The starting design is an 86-residue helical minibinder, and its target is a DUF1284 domain-containing protein from Candidatus Glassbacteria. All structures and binding changes described here are computational predictions, not experimental observations.

Target sequence: MTELLRIKPHHLLDIIRDFGAGVVHQPHPYGHAVHRIARIVKEHPETVFELTAGADSICAPCRNLVESRCTDTTTSPGREVSKESWNRTIDGRIFERLGLAEGEKISALEFCRLASLRLGDLFTLYAEVEQSKTSLRRENLERGLKEYLERANPGKR

Starting design: GNEELVEEMTRILLSVVKEEVPGEDPDPQLFRDAIELALDYFLNGEFEEIYLYIRSVVNDEFEDASIARRVASKTVYKLKKLKGLN

Predicted starting complex, target first:
Amino acid sequence: MTELLRIKPHHLLDIIRDFGAGVVHQPHPYGHAVHRIARIVKEHPETVFELTAGADSICAPCRNLVESRCTDTTTSPGREVSKESWNRTIDGRIFERLGLAEGEKISALEFCRLASLRLGDLFTLYAEVEQSKTSLRRENLERGLKEYLERANPGKR
Amino acid sequence: GNEELVEEMTRILLSVVKEEVPGEDPDPQLFRDAIELALDYFLNGEFEEIYLYIRSVVNDEFEDASIARRVASKTVYKLKKLKGLN
């Protein structure tokens, strides 16, 4: 009865970053499901997701999703751009660095293991983003990955 | 009524957001919608819940946990004053 969940790579990284920052996800006014998916990632690290660069299980109930495309904007790269376009750029870089592809199925835990080994320099991943924002993201993501991997494998090492 | 209260609470939240993230053009409707979802917390005096809620929304919008904490703290402080002005 369990429906296969779909997730964009950057959504999974952002959830882990937020764990590292001590953020507790709450229902968002746009209606997206980040709080529900974050709970699953935290409580069930073996949950398998299908990776996508398109609309995922977080986006599906979002009011900004129209005809399978996000209609929101972002200023993350220092100017206002389509969130759909920016996210596809970032997800593409993550796919390339981790050696993963759309449609591939992977657990949250295995994704985080690959990220800890292969994600590399965040300043080149987020090259368009202000350095101070990327520095904070790196600190939180590194903390989040470390804590997540340690909790998911207690007694290892 | 509640419409006027929602408008005042939204004005407070937007003012704090603009102060903490100058140069951004925050979506007023996002923050009004956030206030509408938090209205029952406000009416019941559940300010810890408002703090957590605003923090989560602001972090999602700006991807900056420090800004999220500051906006949530300042907004809750002002909302407490709005509710308990004695």

The binder lays its second and third helices against a target loop running from G22 to Y30. From helix 2, L30, D33 and L37 gather around target P29, and D33 also forms a salt bridge with target R63. Helix 3 follows the loop with Y53, R55, S56, V57, N59 and D60. Just past that helix, binder E63 pairs with target R17 and R137, though it also lies near the like charge of target D14.

Each variant is compared with the reference, the best design so far, which is initially the starting design. All mutations are in the binder.

## Variant 1: R55K

R55K leaves predicted binding about the same. On helix 3, the arginine hydrogen-bonds to the target backbone at A21 and G22, while lysine keeps only the bond to G22. Elsewhere, binder Y53 gains a hydrogen bond to the backbone of target P27, and binder V57 loses its packing against target H28. These small exchanges may cancel out, and the mutation is not kept.

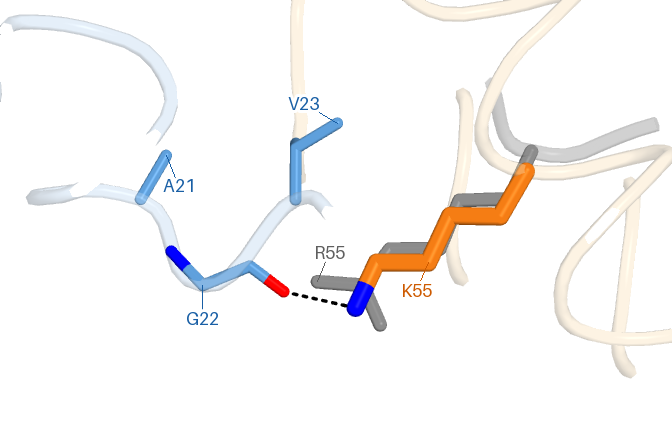
R55K beside target A21, G22 and V23, with the old side chain in gray, the new one in orange and target residues in blue. Only one of the repeated predictions is pictured each time, with dashes for its possible hydrogen bonds; the text goes by what most predictions agree on, which may be fewer bonds.

## Variant 2: E24P/F62G

E24P/F62G is predicted to weaken binding greatly. In the reference, the binder's loop residue E24 hydrogen-bonds to target T75, while F62 on helix 3 has no consistent partner on the target. The variant cannot be placed reliably, so its contacts are unknown. Proline cannot reproduce glutamate's side-chain bond, and glycine may loosen the helix end, but their effects cannot be separated.

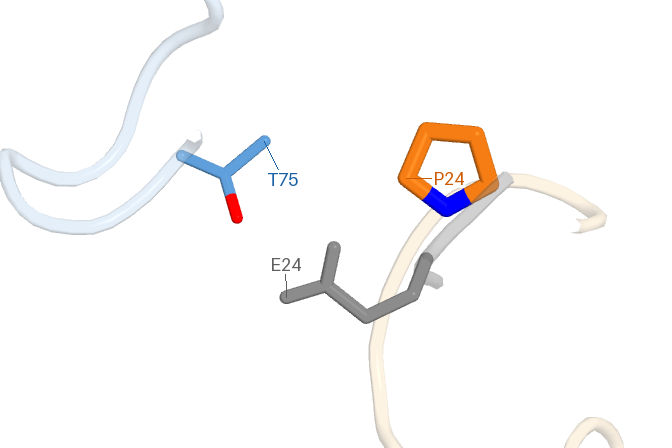
E24P near target T75, with the variant laid onto the reference pose.

## Variant 3: N59Y

With N59Y, computed binding goes down. The asparagine, on helix 3, hydrogen-bonds to target D18 and rests against target V23. With tyrosine, the binding arrangement becomes uncertain. A bulky ring probably fits poorly where a short amide can serve both a polar and a nonpolar neighbor, and N59 stays.

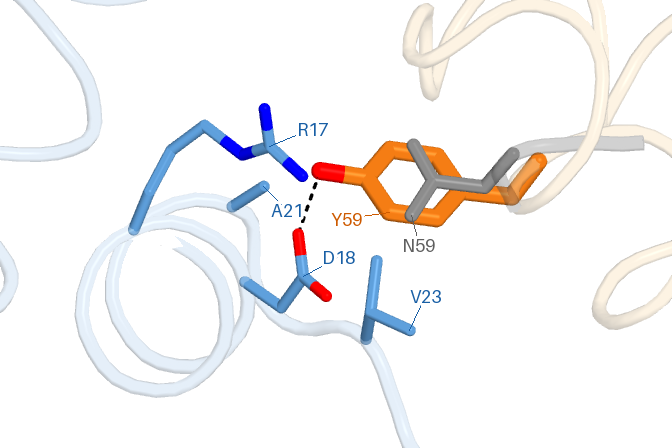
N59Y among target R17, D18, A21 and V23.

## Variant 4: D64S

D64S underperforms by a wide margin in silico. D64 lies in the binder loop after helix 3 and only grazes target L136, and the serine variant has no dependable placement. So faint a contact does not explain the loss. Aspartate often stabilizes turns and helix starts, so its role may be to shape the binder itself.

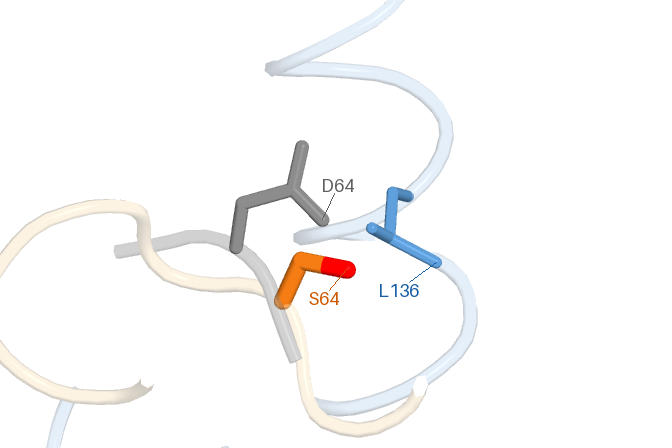
D64S next to target L136.

## Variant 5: L30H/D64I

For L30H/D64I, computed binding falls steeply. Binder L30 normally lies against target P29 and Y30, whose rings suit a nonpolar side chain, and histidine is flatter and more polar. The new contacts cannot be read with confidence. Since replacing D64 was already costly, the loss cannot be assigned to L30H alone.

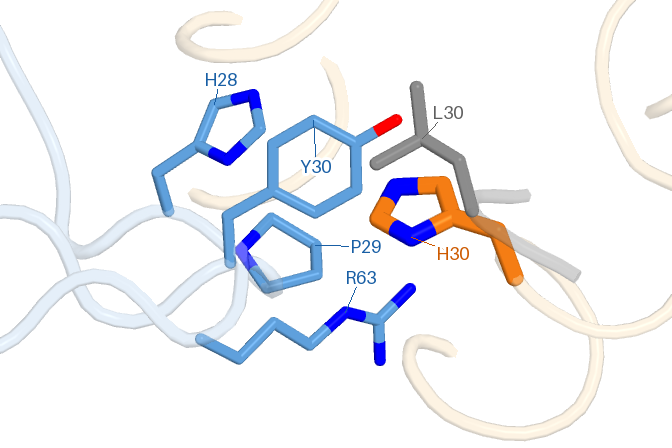
L30H near target H28, P29, Y30 and R63, overlaid on the reference pose.

## Variant 6: L52E

L52E performs on a par with the reference in silico. This helix 3 leucine only brushes target Q26, and glutamate makes similarly light contact with target V24 and Q26. Binder Y53 again picks up the backbone of target P27, while binder R55 lets go of target A21. Position 52 seems too loosely engaged here for the added charge to matter, and the reference is unchanged.

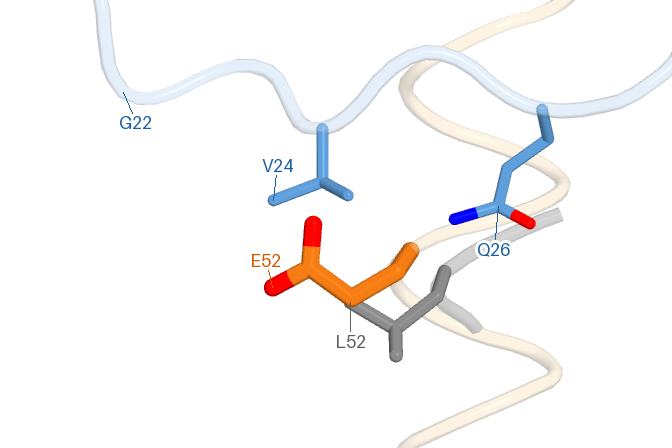
L52E alongside target G22, V24 and Q26.

## Variant 7: L37V/F62Q

L37V/F62Q has little net effect on computed binding. The shorter valine no longer holds contact with target P29, and position 62 remains disengaged. Nearby contacts reshuffle: binder L30 and E61 gain contact with target H28, for example, while binder V57 loses it. Such gains may offset the losses. Neither mutation is kept, but the result suggests that the trouble with E24P/F62G was not simply the missing aromatic ring.

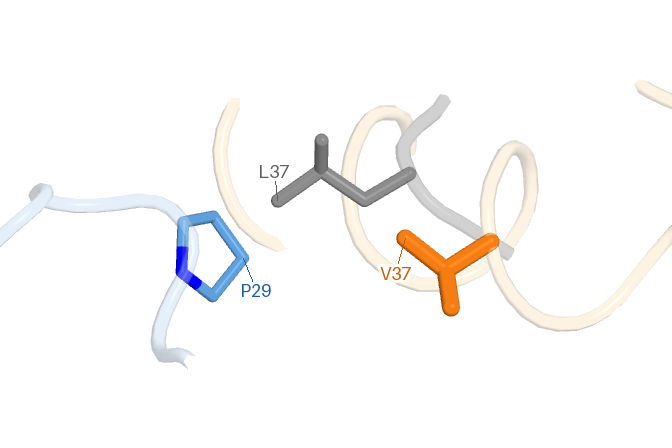
L37V beside target P29.

## Variant 8: L52E/V57F

L52E/V57F is predicted to strengthen binding greatly. On helix 3, phenylalanine meets the same target residues as valine, H28 and P29, but offers a broad aromatic face of the kind that pairs well with histidine and proline rings. E52 still only skims target V24 and Q26. Binder E61 gains a hydrogen bond to target H28, as does Y53 to the target's P27 backbone, while binder E63 loses its salt bridge with target R17.

Because L52E alone was neutral, V57F is the likely source of the gain. Both mutations enter the new reference.

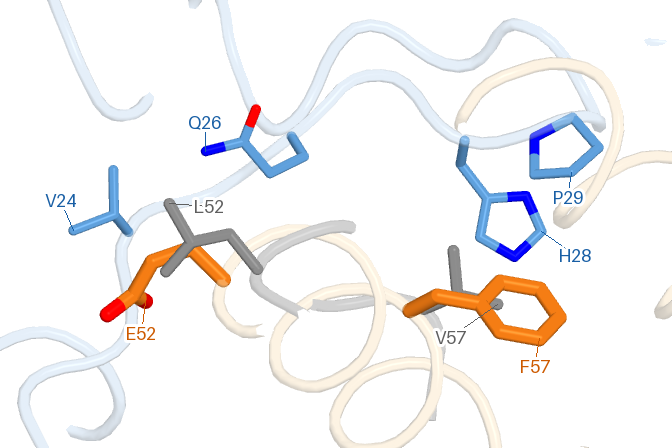
V57F and L52E with target V24, Q26, H28 and P29.

## Variant 9: E48D/Y53L

E48D/Y53L sends computed binding sharply down. Both sites are on helix 3, where E48 makes no lasting target contact but Y53 leans on target Q26 and hydrogen-bonds to the P27 backbone. No trustworthy pose emerges for the variant. Leucine lacks tyrosine's reach and hydroxyl, making it the likelier cause, though this pair does not isolate it.

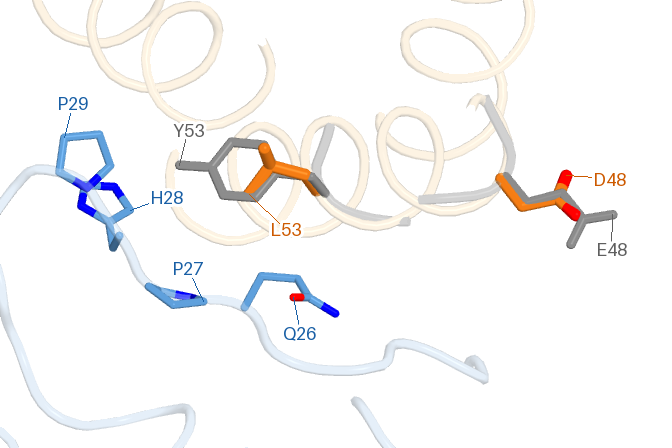
Y53L and E48D with target Q26 through P29, superimposed on the reference pose.

## Variant 10: A65V/S66D

A65V/S66D underperforms in silico. On helix 4, valine turns alanine's glancing contacts with target A21 and L136 into real packing, while position 66 stays at the fringe of L136. Binder R55, however, loses its hydrogen bond to the backbone of target A21. Crowding or the added negative charge could be responsible; the contacts do not settle it. Both mutations are dropped.

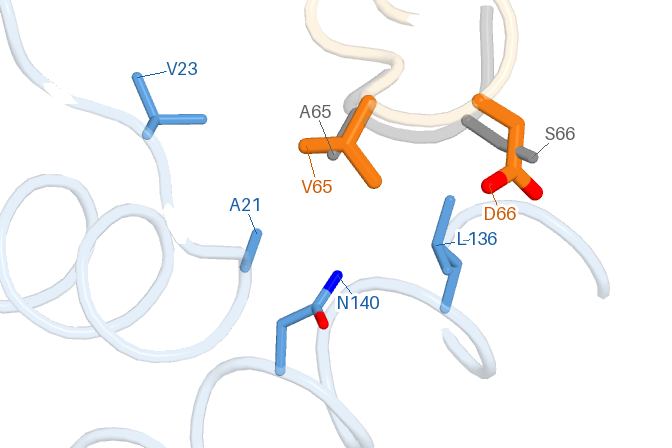
A65V and S66D near target A21, V23, L136 and N140.

## Variant 11: Y53L

Y53L by itself is predicted to weaken binding severely. The tyrosine that contacts target Q26 and P27 is gone, and the binder again cannot be positioned with confidence. This mutation is therefore enough to account for the loss with E48D/Y53L. In this reference, the tyrosine appears to help seat helix 3 on the target loop.

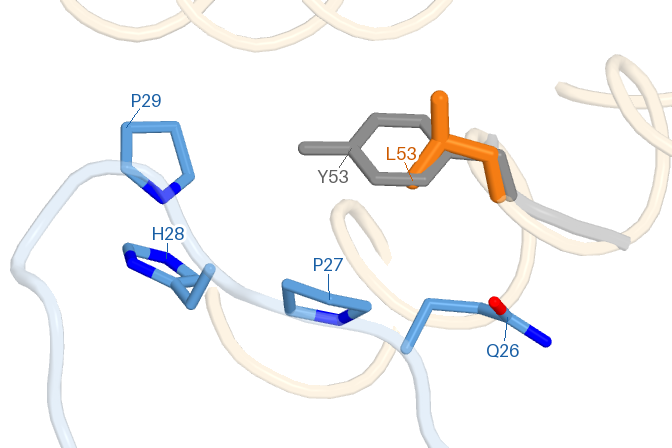
Y53L with target Q26 through P29, laid onto the reference pose.

## Variant 12: D60S

With D60S, computed binding goes up. The aspartate on helix 3 presses against target H28 and hydrogen-bonds to both H28 and H32, whereas serine hardly reaches H28. Farther along the binder, E63 recovers its salt bridge with target R17 and D64 settles against target L136, although hydrogen bonds to target A21 and S76 disappear.

A smaller, neutral residue may let the helix end and following loop sit more comfortably, and it avoids the cost of stripping water from a carboxylate. D60S is carried forward.

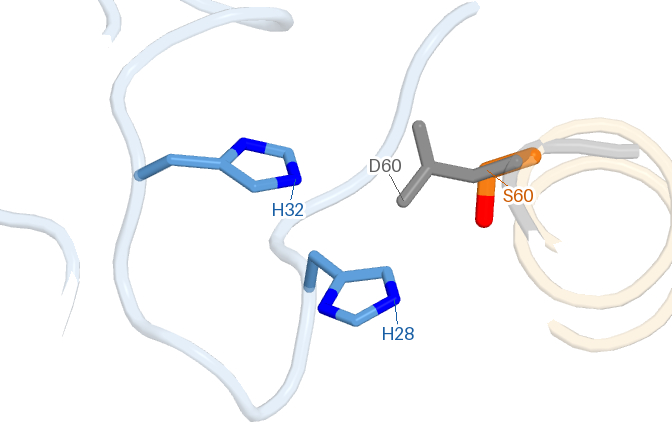
D60S beside target H28 and H32.

## Variant 13: L30F

L30F underperforms heavily in silico. Leucine on helix 2 fits against target P29 and Y30, while the phenylalanine variant finds no well-defined pose. Hydrophobicity alone is apparently not enough, and the larger, rigid ring may be the wrong shape for this side of P29. L30 is retained.

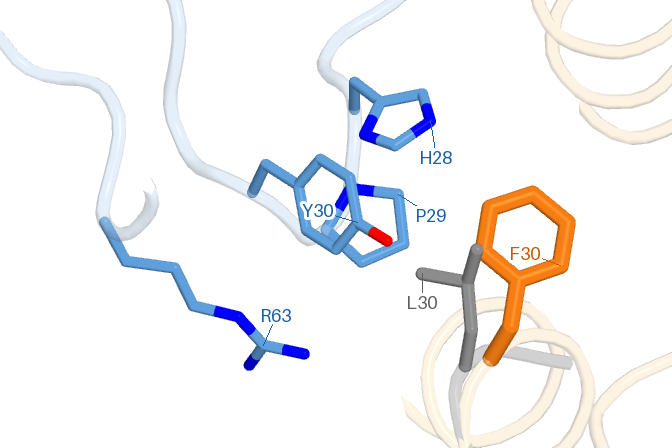
L30F near target H28, P29, Y30 and R63, overlaid on the reference pose.

## Variant 14: Y53L

Y53L, now made in the reference carrying S60, outperforms it in silico. Leucine gives up the hydrogen bond to target P27 and keeps only faint contact with P27 and Q26. Other binder residues close in: A34 against target P29, L37 against target H28 and E52 against target Q26.

The only background difference from variant 11 is D60S, so the effect of position 53 depends on position 60. Perhaps shrinking both side chains lets the helices approach the loop in a way that D60 prevents. Y53L joins the reference.

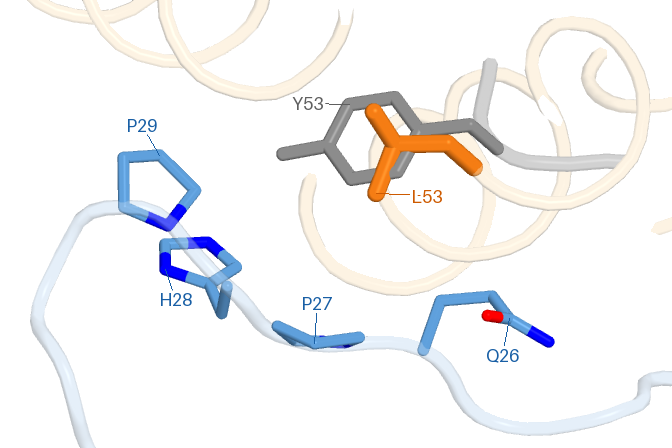
Y53L with target Q26, P27, H28 and P29.

## Variant 15: E52A/S60D

E52A/S60D is predicted to weaken binding. Alanine still contacts target Q26, the restored aspartate both touches and hydrogen-bonds to target H28, and binder R55 regains the backbone of target A21. These contacts do not explain the decline. It fits the earlier sign that D60 and L53 combine poorly, though E52A may contribute. The reference stands.

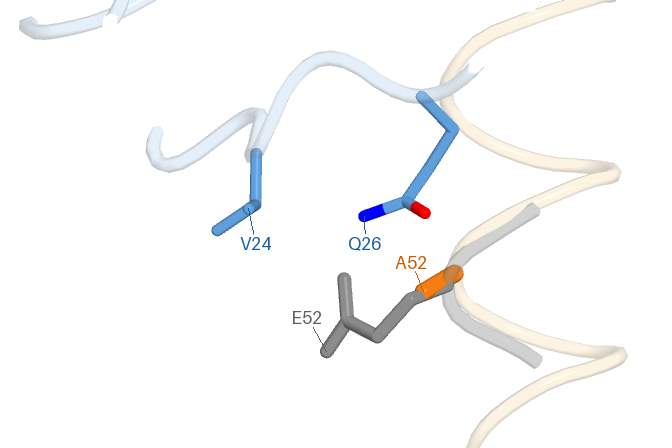
E52A next to target V24 and Q26.

## Variant 16: L30A/R55H

For L30A/R55H, computed binding goes down. Alanine keeps contact with target Y30 but loses P29, and histidine exchanges arginine's bond to the target's G22 backbone for packing against V23. At target H28, a hydrogen bond from binder S60 replaces that from E61. Either the thinner cover over P29 or the missing backbone bond could explain the result, and neither mutation is kept.

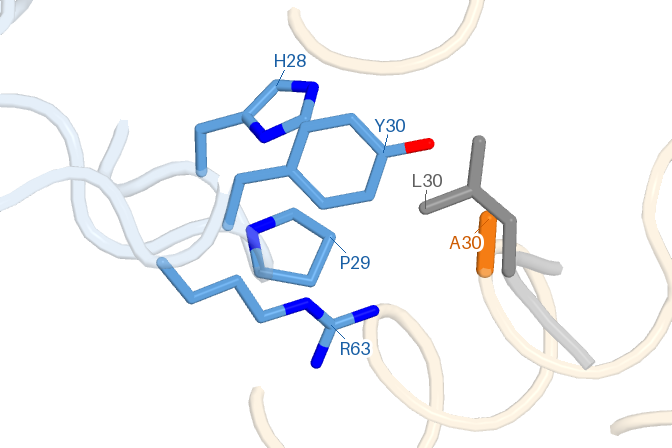
L30A among target H28, P29, Y30 and R63.

## Variant 17: E52L/R55Q

E52L/R55Q is predicted to strengthen binding. Where glutamate rested only on target Q26, the restored leucine lies against both V24 and Q26, a fuller contact than it made in the starting design. Glutamine moves the backbone hydrogen bond of position 55 from target G22 to V24. Binder S60 also gains a hydrogen bond to target H28, and R69 on helix 4 bonds to the backbone of target A21.

Leucine plausibly suits the nonpolar valine, and an amide suits exposed backbone, but neither mutation can be credited separately. Both are kept.

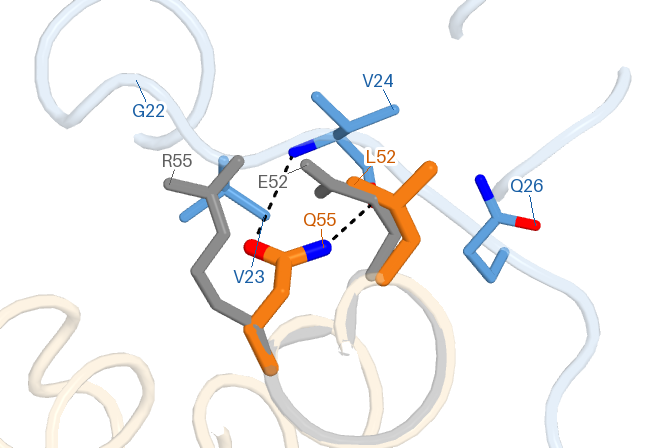
R55Q and E52L with target G22, V23, V24 and Q26.

## The final design

Variant 17 is the best design overall. It differs from the start by Y53L/R55Q/V57F/D60S, since position 52 has returned to leucine. Its modelled interface is confident, and it far outperforms the starting design in silico.

Final sequence: GNEELVEEMTRILLSVVKEEVPGEDPDPQLFRDAIELALDYFLNGEFEEIYLLIQSFVNSEFEDASIARRVASKTVYKLKKLKGLN

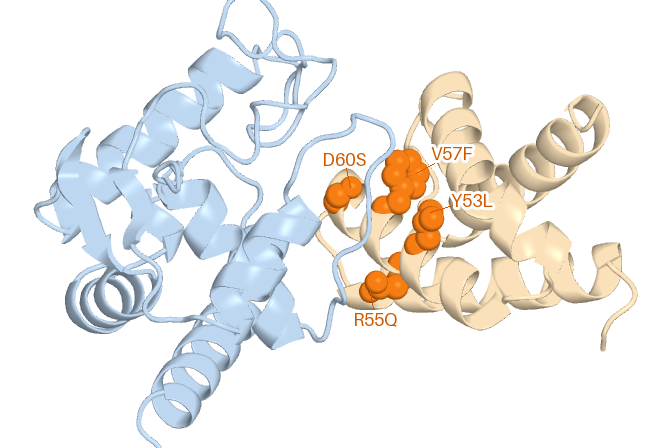
The final complex, with the target in pale blue, the binder in pale orange and side chains that differ from the start as orange spheres.

## What this target wants

The predictions favor a close, largely nonpolar fit around target H28 and P29, supplied by an aromatic residue at binder position 57 together with L30, A34 and L37. Along the rest of the loop, they favor leucine at 52 combined with neutral hydrogen-bonding side chains: Q55 and S56 for the target backbone, N59 for nearby target D18, and a small serine at 60 for target H28. Binder D33 and E63 supply acidic partners for the target's arginines, although neither was varied.

The predictions argue against phenylalanine at binder position 30, tyrosine at 59 and replacement of D64. Histidine or alanine at 30, E24P/F62G and A65V/S66D also look unfavorable, on the weaker evidence of paired mutations. Positions 53 and 60 are best chosen together: leucine at 53 is favored alongside serine at 60, and is to be avoided alongside aspartate.